What made this site hard was its mixture. The exposed strands offered a binder greasy aliphatic side chains and an aromatic ring, but acidic and basic groups sat among them, some only a residue or two apart. A side chain suited to one spot could be quite wrong for its neighbor. So the question throughout was which binder residues should bring charge, which should bring grease, and which should simply stay small.

The target was a cupin domain protein from Leptotrichia wadei. The binder was a nanobody, a single antibody domain that reaches its target mainly through three loops, CDR1, CDR2 and CDR3. Nothing here was measured: structures and outcomes alike were computed. Residues were numbered straight along each chain, not by an antibody scheme.

Target sequence: MKKIAKHNHENEEIIFTVLKGKMEIFLNETEKHILVPRDILYFDGVNFINGFALEDSEVSVTLIKNKRIKKGCIL

Starting nanobody: QVQLQESGGGLVQPGGSLRLSCAASGSIGSIEYMGWYRQAPGKQREPVAISASSGSTDYAEPVKGRFTISRDNAQNKVYLQMNSLKPEDTAVYYCWLLPRGARSSSWGQGTQVTVSS

The two are predicted to dock like this:
């Protein structure tokens, strides 16, 4: 994985975690998070996310709508 | 700060059952989200189960119908009931909790589950 293009998930909540590697994640281009395995980031989908892999990385994203889990996936 | 302690792992025969526990200590309010991950030897850590405070759950396909995530709010504990265990379920299992209002969390130290004849 090389980068995450800027996007959002209005009306959803996101649980984002790193399974392998190291990610530099921005929320609304200004709130910076460096994530390694063991780290879990939660945010509301009104926030825009973008980011960069600082090494070879894999991530898991869970989308939640109306407090119901919609989808989990590994990227 | 929230501190996590997984327990309940062990050696079990195929077809057997185990119940994993994750105890949270420290100053927490209500738990908004919780989950379990696992890591098998030579493989990457993968999600197993997630639960929202609403009662909504999701499971990884290999464990659907066999594993059940649950919680005991009075004791600040999260459980993973694992039934019909298979050798492929052998892994270190990690829990995590996201308290209401928290931006971030992390996994615990893990508990070993070994399924072998």
């Amino acid at each position: 994985m090389k980068k995450i293009a800027k996007h959002n998930h209005e009306n959803e909540e996101i649980i984002f975690t790193v399974l392998k590697g190291k990610m530099e994640i921005f929320l609304n281009e200004t709130e910076k998070h460096i994530l390694v395995p063991r780290d879990i980031l939660y945010f509301d989908g009104v926030n825009f996310i973008n980011g960069f892999a600082l090494e070879d990385s894999e991530v898991s994203v869970t989308l939640i709508k109306n407090k119901r889990i919609k989808k989990g996936c590994i990227l | 700060q929230v501190q996590l302690q997984e327990s309940g792992g062990g050696l079990v025969q195929p077809g057997g059952s185990l119940r994993l526990s994750c105890a949270a200590s420290g100053s927490i309010g209500s738990i908004e989200y919780m989950g379990w991950y696992r890591q098998a030897p030579g493989k990457q850590r993968e999600p197993v189960a997630i639960s929202a405070s609403s009662g909504s759950t999701d499971y990884a396909e290999p464990v659907k119908g066999r594993f059940t995530i649950s919680r005991d709010n009075a004791q600040n504990k999260v459980y993973l009931q694992m039934n019909s265990l298979k050798p492929e379920d052998t892994a270190v299992y990690y829990c995590w909790l996201l308290p209401r209002g928290a931006r971030s969390s992390s996994w615990g130290q893990g508990t070993q589950v070994t399924v072998s004849s």

In the starting model, binder Tyr33 in CDR1 reached target Glu13, Ile15, Tyr42 and Ile64. CDR2 lay along target Lys67, Arg68 and Ile69. In CDR3, Trp96 covered Ile15 and Ile40, while Arg103 faced Glu31. Trp107, just beyond that loop, sat over Arg38 and its surroundings. This was the first incumbent.

The first design carried Ala52Val in CDR2, with Arg103Trp and Ser105Glu in CDR3. It was a far poorer predicted binder, and the incumbent stayed. Arg103 had made a salt bridge with target Glu31, lain against Leu41 and paired backbone to backbone with Tyr42. Ser105 had paired the same way with Ile40, and Ala52 had only grazed Lys67 and Ile69. None of the replacements could be placed reliably. One likely factor was that tryptophan has no positive charge to answer Glu31.

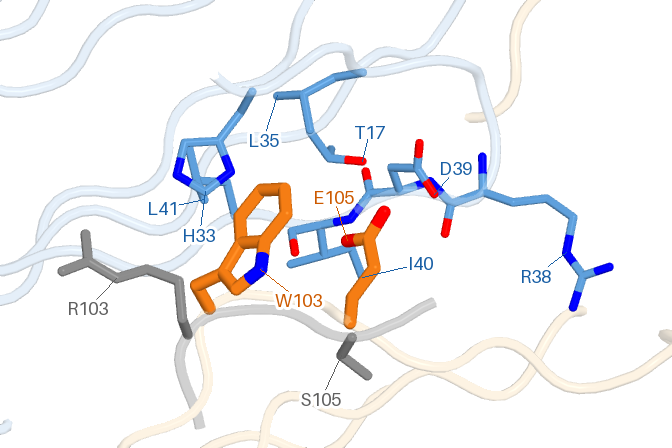
Arg103Trp and Ser105Glu, laid onto the earlier design's pose, with old side chains in gray, new ones in orange and target residues, including Leu41 and Ile40, in blue. Dashes in these pictures mark polar contacts in a single prediction; the text counts only contacts that most of the models share.

Next, again from the starting nanobody, came Ser54Tyr in CDR2 with Ala102Ile and Ser105Trp in CDR3. Predicted affinity fell, and the incumbent held. Ser54 had used its side chain to hydrogen-bond the backbone of target Lys67, Ala102 had lightly met Tyr42, and Ser105 had kept its backbone bond to Ile40. The model gave no dependable position for the new side chains. All three were much bulkier than what they replaced, so crowding may have contributed.

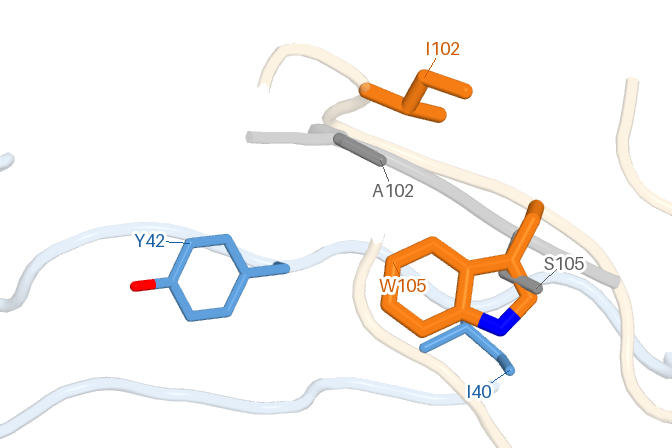
Ser105Trp and Ala102Ile, shown with target residues Ile40 and Tyr42.

Another design on the same incumbent combined Ser54Gln, Arg103Asn and Ser105Tyr. By the model it was much less likely to bind, and it was dropped. The same three anchors were disturbed: the Ser54 bond to the Lys67 backbone, the Arg103 salt bridge with Glu31, and the strand-like pairing of Ser105 with Ile40. The new arrangement was too uncertain to read contact by contact. Asparagine is neutral, so the loss of charge opposite Glu31 was a reasonable suspect, though not an isolated one.

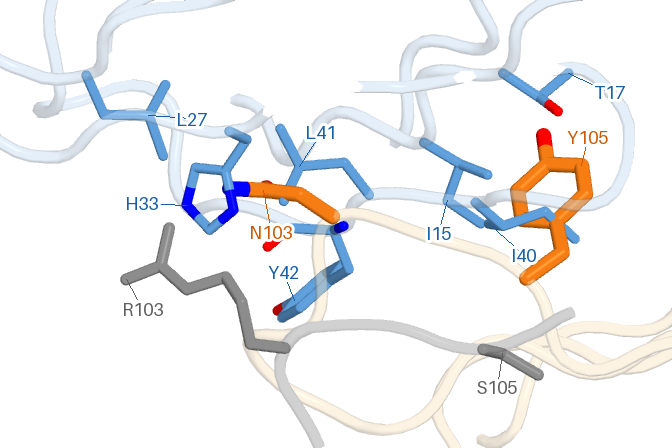
Arg103Asn and Ser105Tyr, laid onto the earlier design's pose, near target residues including Leu41, Ile40 and Tyr42.

The following design carried Tyr33Phe in CDR1 with Leu98Phe and Ser104Gln in CDR3. Computed binding went down, and the starting nanobody remained the incumbent. Tyr33 had hydrogen-bonded target Glu13 and rested on Ile15, Tyr42 and Ile64; Leu98 had covered Tyr42; Ser104 had only skimmed Ile40. Phenylalanine kept the ring at 33 but lacked the hydroxyl. With three changes and no trustworthy pose, the contacts did not show which one mattered.

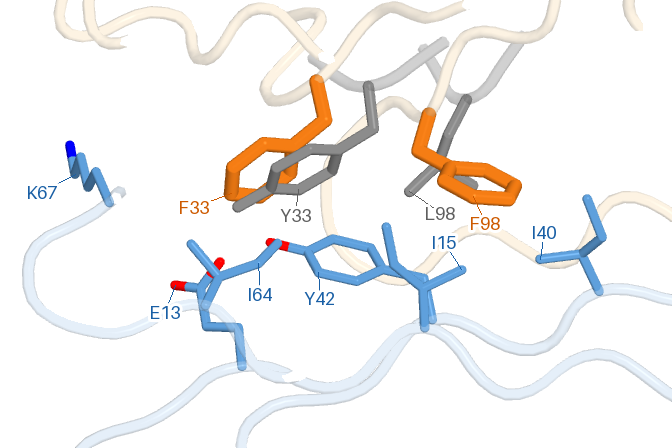
Tyr33Phe and Leu98Phe, shown with target residues including Glu13, Tyr42 and Ile64.

Then came Ser30Lys in CDR1 with Pro99Phe in CDR3. This was a better predicted binder, and both substitutions were carried forward in a new incumbent. Yet neither position held a lasting contact with the target, before or after. The differences lay elsewhere: binder Tyr37 gained a hydrogen bond to target Ser60, and Ala52 and Ser56 settled against Ile69. Why the two edits should have produced that, the contacts did not say.

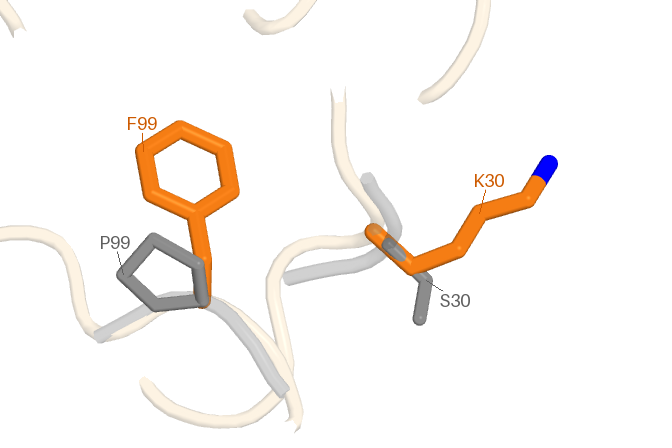
Ser30Lys and Pro99Phe, with no target residue close enough to be drawn.

On that incumbent, the next design placed Glu32Asp in CDR1, Ser54Asp in CDR2 and Leu98Thr in CDR3. Predicted affinity rose, and all three became part of the incumbent. Glu32 had by then been only brushing Lys67; Asp32 hydrogen-bonded target Tyr42, despite sitting near the like-charged Glu13. Asp54 gave up the bond to the Lys67 backbone but still lay against that residue. Thr98 kept Tyr42 and added Ile15. The whole binder also moved, with Tyr37 now bonding Thr62 and leaving Thr17 and Leu19. A negative Asp54 beside positive Lys67 may have helped, but the three edits were never separated.

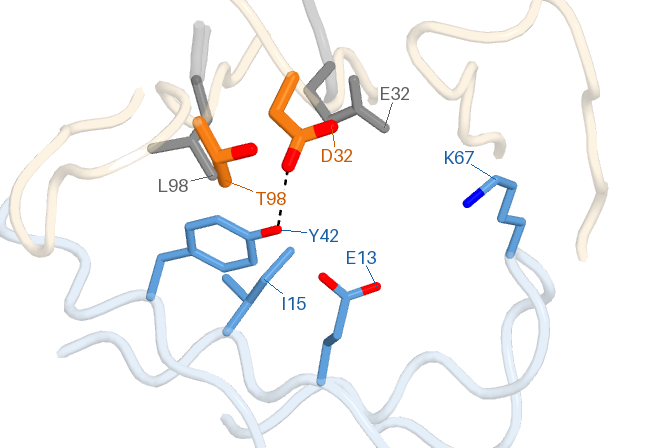
Leu98Thr and Glu32Asp, shown with target residues Glu13, Ile15, Tyr42 and Lys67.

Ile50Pro and Tyr59Met, both in CDR2, came next. The result was a far poorer predicted binder, and the incumbent was kept. Ile50 had been nestled against target Ile64, Arg68 and Ile69, whereas Tyr59 had touched Ile69 only lightly. Neither new residue had a position the model could support. Proline is more compact and rigid than isoleucine, so it probably filled that greasy spot less well.

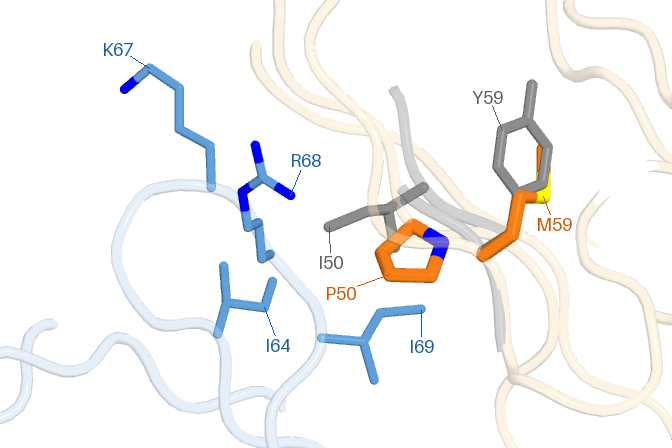
Ile50Pro and Tyr59Met, laid onto the earlier design's pose, near target residues Ile64, Lys67, Arg68 and Ile69.

Asp32Leu in CDR1 was then paired with Asp54Tyr in CDR2. Computed binding dropped sharply, and both aspartates stayed in the incumbent. Leu32 lay against target Tyr42 but no longer hydrogen-bonded it, and Tyr54 met Lys67 only in passing, where Asp54 had rested firmly. Contacts from Gln44 to Ile74, Pro47 to Gly72 and Ile50 to Arg68 also went. Leucine's side chain cannot hydrogen-bond, which may explain part of the loss.

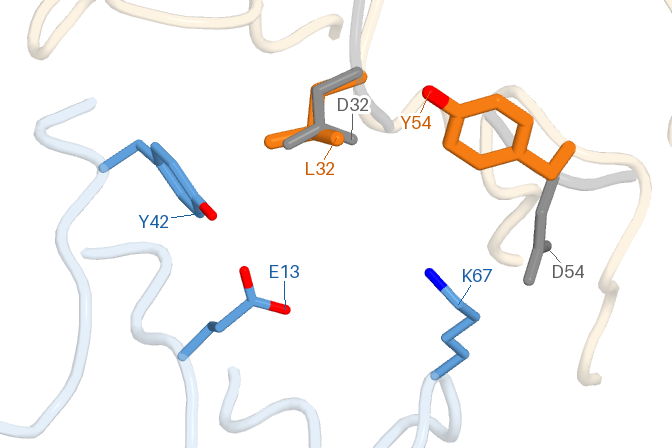
Asp32Leu and Asp54Tyr, shown with target residues Glu13, Tyr42 and Lys67.

A further design joined Tyr33Phe in CDR1 to Asp54Arg in CDR2. It was much less likely to bind, by the model, and the incumbent stood. Tyr33 had hydrogen-bonded Glu13 and touched Tyr42 and Ile64; Asp54 had lain against Lys67. The new complex was not modelled with any certainty. Arg54 would have brought a positive charge toward a lysine that was already positive, a plausible source of trouble.

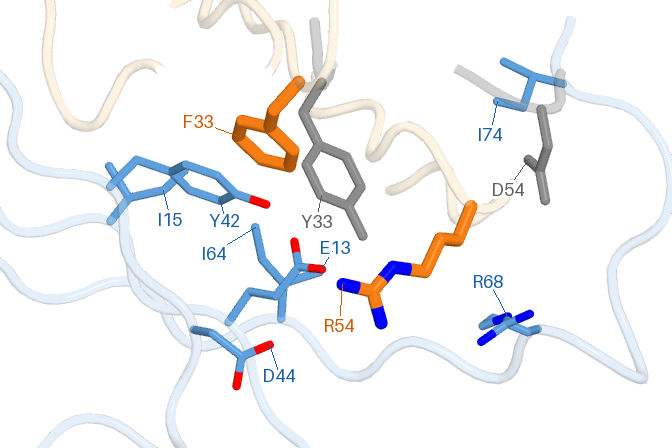
Tyr33Phe and Asp54Arg, shown with target residues including Glu13, Tyr42, Ile64 and Arg68.

Ala102Gly and Ser106Leu, both in CDR3, made up the next design. Predicted affinity fell a long way, leaving the incumbent in place. The original residues had made only glancing contact, Ala102 with target Tyr42 and Ser106 with Arg38 and Ile40. Where the replacements would sit remained unclear. Leucine is larger and greasier than serine, and that extra bulk may not have fitted beside Arg38.

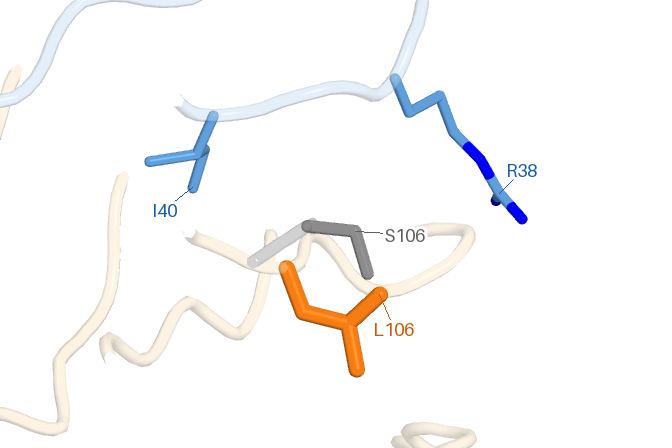
Ser106Leu, laid onto the earlier design's pose, near target residues Arg38 and Ile40.

The next design took Tyr59Trp in CDR2 with Phe99Trp and Arg103Met in CDR3. It was a far poorer predicted binder, and the incumbent did not change. The two tryptophans touched the target as lightly as the residues they replaced, at Ile69 and Tyr42. Arg103 was different. It had bridged to Glu31, rested on Leu27, His33, Leu41 and Phe43, and paired with the Tyr42 backbone; Met103 kept only Leu41 and added Asp39. Asp54 gained a salt bridge with Lys67, but Asp32 lost its bond to Tyr42. Uncharged methionine could not replace the bridge to Glu31, probably a real cost.

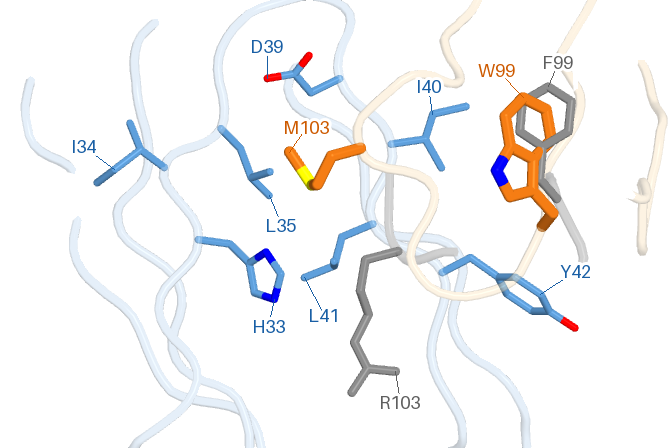
Arg103Met and Phe99Trp, with the old binder laid onto the new pose, near target residues including His33, Asp39, Leu41 and Tyr42.

Ser56Thr in CDR2 and Ser105Met in CDR3 followed. Computed binding again went down heavily, and the incumbent remained. On contacts alone this was puzzling. Thr56 lay more fully against target Lys67 than Ser56 had, and Met105 kept the backbone bond to Ile40 while adding side-chain contact there. Small losses appeared at Pro47 and Arg103, but they did not account for a drop of that size.

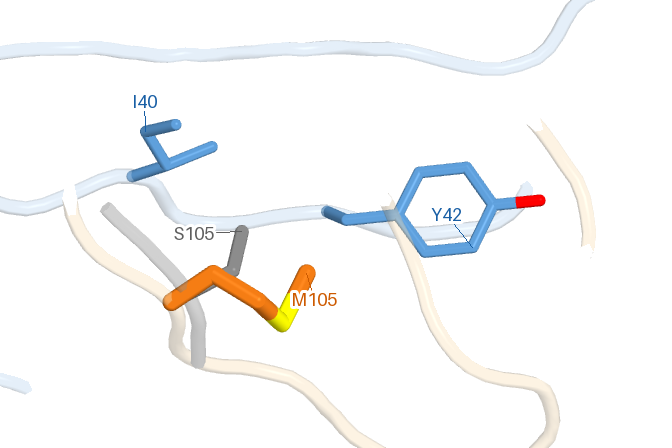
Ser105Met, shown with target residues Ile40 and Tyr42.

Tyr33Phe returned, this time with Ser105Gly. Computed binding was essentially unchanged, so the incumbent was retained. Phe33 lost the hydrogen bond to Glu13 but still covered Tyr42 and Ile64, and now met Lys67. Gly105 kept the backbone bond to Ile40 without any side chain. Since that bond belonged to the backbone, serine's side chain was probably dispensable there, although the paired edits could have offset each other.

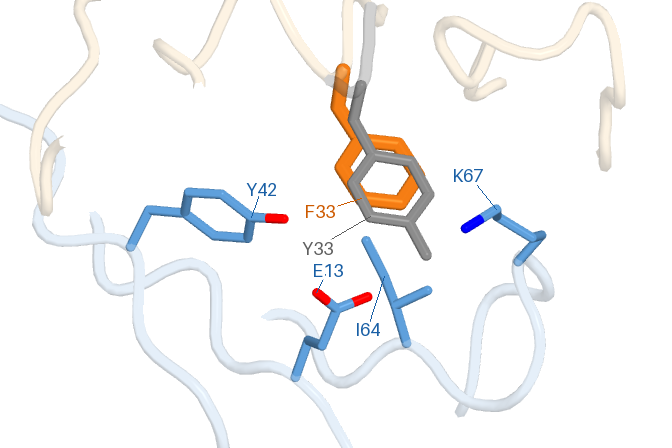
Tyr33Phe, shown with target residues Glu13, Tyr42, Ile64 and Lys67.

The design after that held Thr57Ala in CDR2 with Ala102Ser and Ser104Ile in CDR3. It was a better predicted binder, and all three substitutions passed into the incumbent. Position 57 had no lasting contact either way, and Ser102 met Tyr42 as lightly as alanine had. Ile104, where serine had only skimmed Ile40, now came near His33, Leu35, Ile40 and Leu41, though lightly. A greasy side chain among greasy neighbors was the likeliest help, but no variant tested it alone.

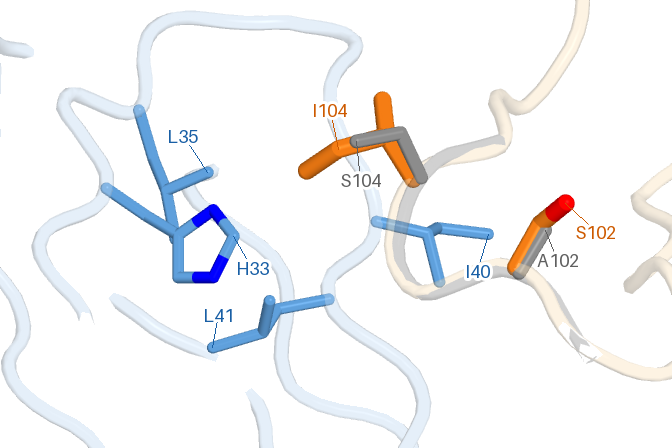
Ser104Ile and Ala102Ser, shown with target residues His33, Leu35, Ile40 and Leu41.

On this newer incumbent, Asp32Leu was combined with Asp58Gln in CDR2. Predicted affinity fell steeply, and neither was kept. Asp58 had lain against Arg68 and hydrogen-bonded the backbone of Ile69; Gln58 merely grazed Ile64 and Lys65. Leu32 again touched Tyr42 without bonding it. Ala52 and Asp54 both came away from Lys67. Neutral glutamine offered no negative charge to Arg68, one probable weakness.

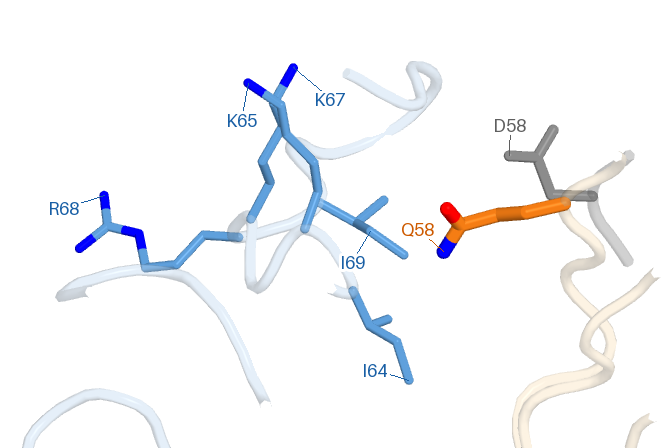
Asp58Gln, shown with target residues Ile64, Lys65, Lys67, Arg68 and Ile69.

Then came Asp32Ile, with Ile104Val and Ser105Phe in CDR3. This was a poorer predicted binder, and the incumbent survived. Ile32 lay against Tyr42 but lost the hydrogen bond. Val104 rested on Leu35 and gave up the wider neighborhood, while Phe105 kept its backbone bond to Ile40 and added Tyr42. Ile50 also lost Arg68. The missing bond at position 32 may have outweighed the extra grease.

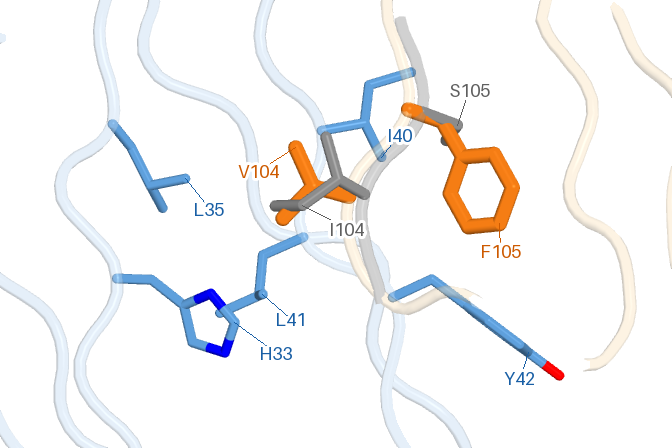
Ser105Phe and Ile104Val, shown with target residues including Leu35, Ile40 and Tyr42.

Ile50Leu, Tyr59Phe and Ser106Phe were tested together next. The design was less likely to bind, by the model, and was set aside. Leu50 held Ile64 and Ile69 but lost Arg68, and Phe59 still only grazed Ile69. Phe106 lay against Asp39, and Trp107 lost its hydrogen bond to Thr17. A greasy ring beside a charged aspartate was a doubtful match, though the blame could not be assigned.

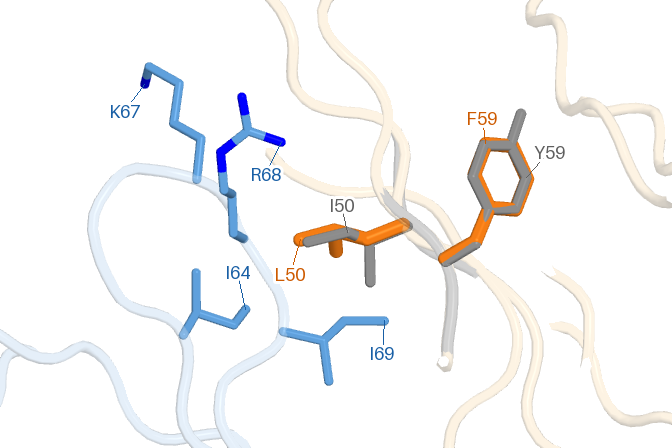
Ile50Leu and Tyr59Phe, shown with target residues Ile64, Lys67, Arg68 and Ile69.

Another design brought Asp58Ser in CDR2 together with Thr98Asp and Ile104Lys in CDR3. Computed binding fell dramatically, and the incumbent was untouched. At stake were Asp58's hold on Arg68 and Ile69, Thr98's contact with Ile15 and Tyr42, and Ile104's light touch on its greasy neighbors. The model could not settle the new side chains. Placing charged lysine among Leu35, Ile40 and Leu41 was probably unfavorable.

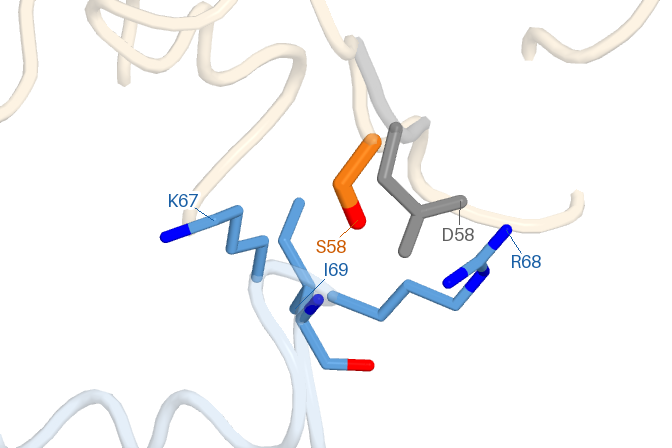
Asp58Ser, laid onto the earlier design's pose, near target residues Lys67, Arg68 and Ile69.

Asp32Ser and Asp58Tyr came next. Here too the design was a far poorer predicted binder, and the incumbent kept its place. Ser32 made no lasting contact, so the bond to Tyr42 was gone. Tyr58 spread over Ile64, Lys67 and Ile69 but lost Arg68 and the bond to the Ile69 backbone. Ala52 and Asp54 again left Lys67. Tyrosine gave grease where Asp58 had given charge, and that was likely a poor exchange.

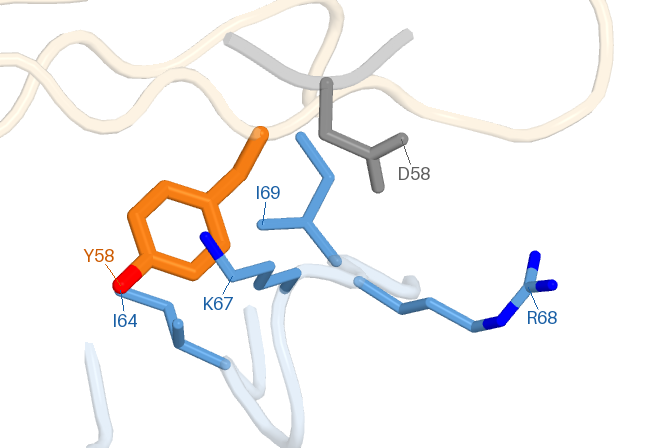
Asp58Tyr, shown with target residues Ile64, Lys67, Arg68 and Ile69.

That closed the series, and the best design overall was the incumbent that had taken in Thr57Ala, Ala102Ser and Ser104Ile. It also carried Ser30Lys, Glu32Asp, Ser54Asp, Leu98Thr and Pro99Phe, and was a far better predicted binder than the starting nanobody.

Final design: QVQLQESGGGLVQPGGSLRLSCAASGSIGKIDYMGWYRQAPGKQREPVAISASDGSADYAEPVKGRFTISRDNAQNKVYLQMNSLKPEDTAVYYCWLTFRGSRISSWGQGTQVTVSS

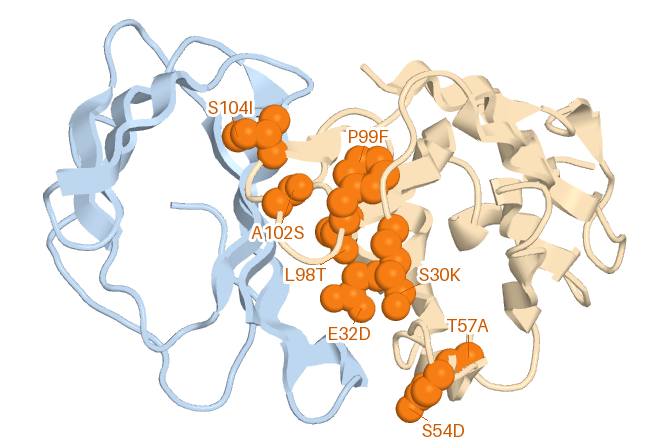
The whole final complex, with the target in pale blue, the binder in pale orange and the side chains that differ from the start as orange spheres.

So what did this target want, as far as the predictions went? In CDR3, they favored a positive side chain at position 103, facing Glu31: tryptophan, asparagine and methionine all appeared in much weaker designs. Position 105 worked through its backbone and favored something small. Glycine held level, while every larger residue appeared in a weaker design. Position 106 likewise did poorly with leucine or phenylalanine. At 104 the predictions leaned toward isoleucine, and at 98 toward threonine, with less certainty.

Along CDR2, they favored aspartate at 58, beside Arg68 and the Ile69 backbone; glutamine, serine and tyrosine all came with large drops. Isoleucine suited 50, against Ile64, Arg68 and Ile69, and aspartate suited 54, near Lys67. In CDR1, Asp32 kept its place through its bond to Tyr42, even with Glu13 close by. Position 33 needed an aromatic ring, but its hydroxyl looked less essential. Trp96 and Trp107 covered much of the surface and were never varied, so their importance was only inferred.

What the predictions advised against was neutralizing Arg103 or Asp58, putting bulk at 105 or 106, and setting positive charge near Lys67. Most of these edits traveled in company, so each lesson is a lean rather than a proof, and extra contact alone did not guarantee a better computed result.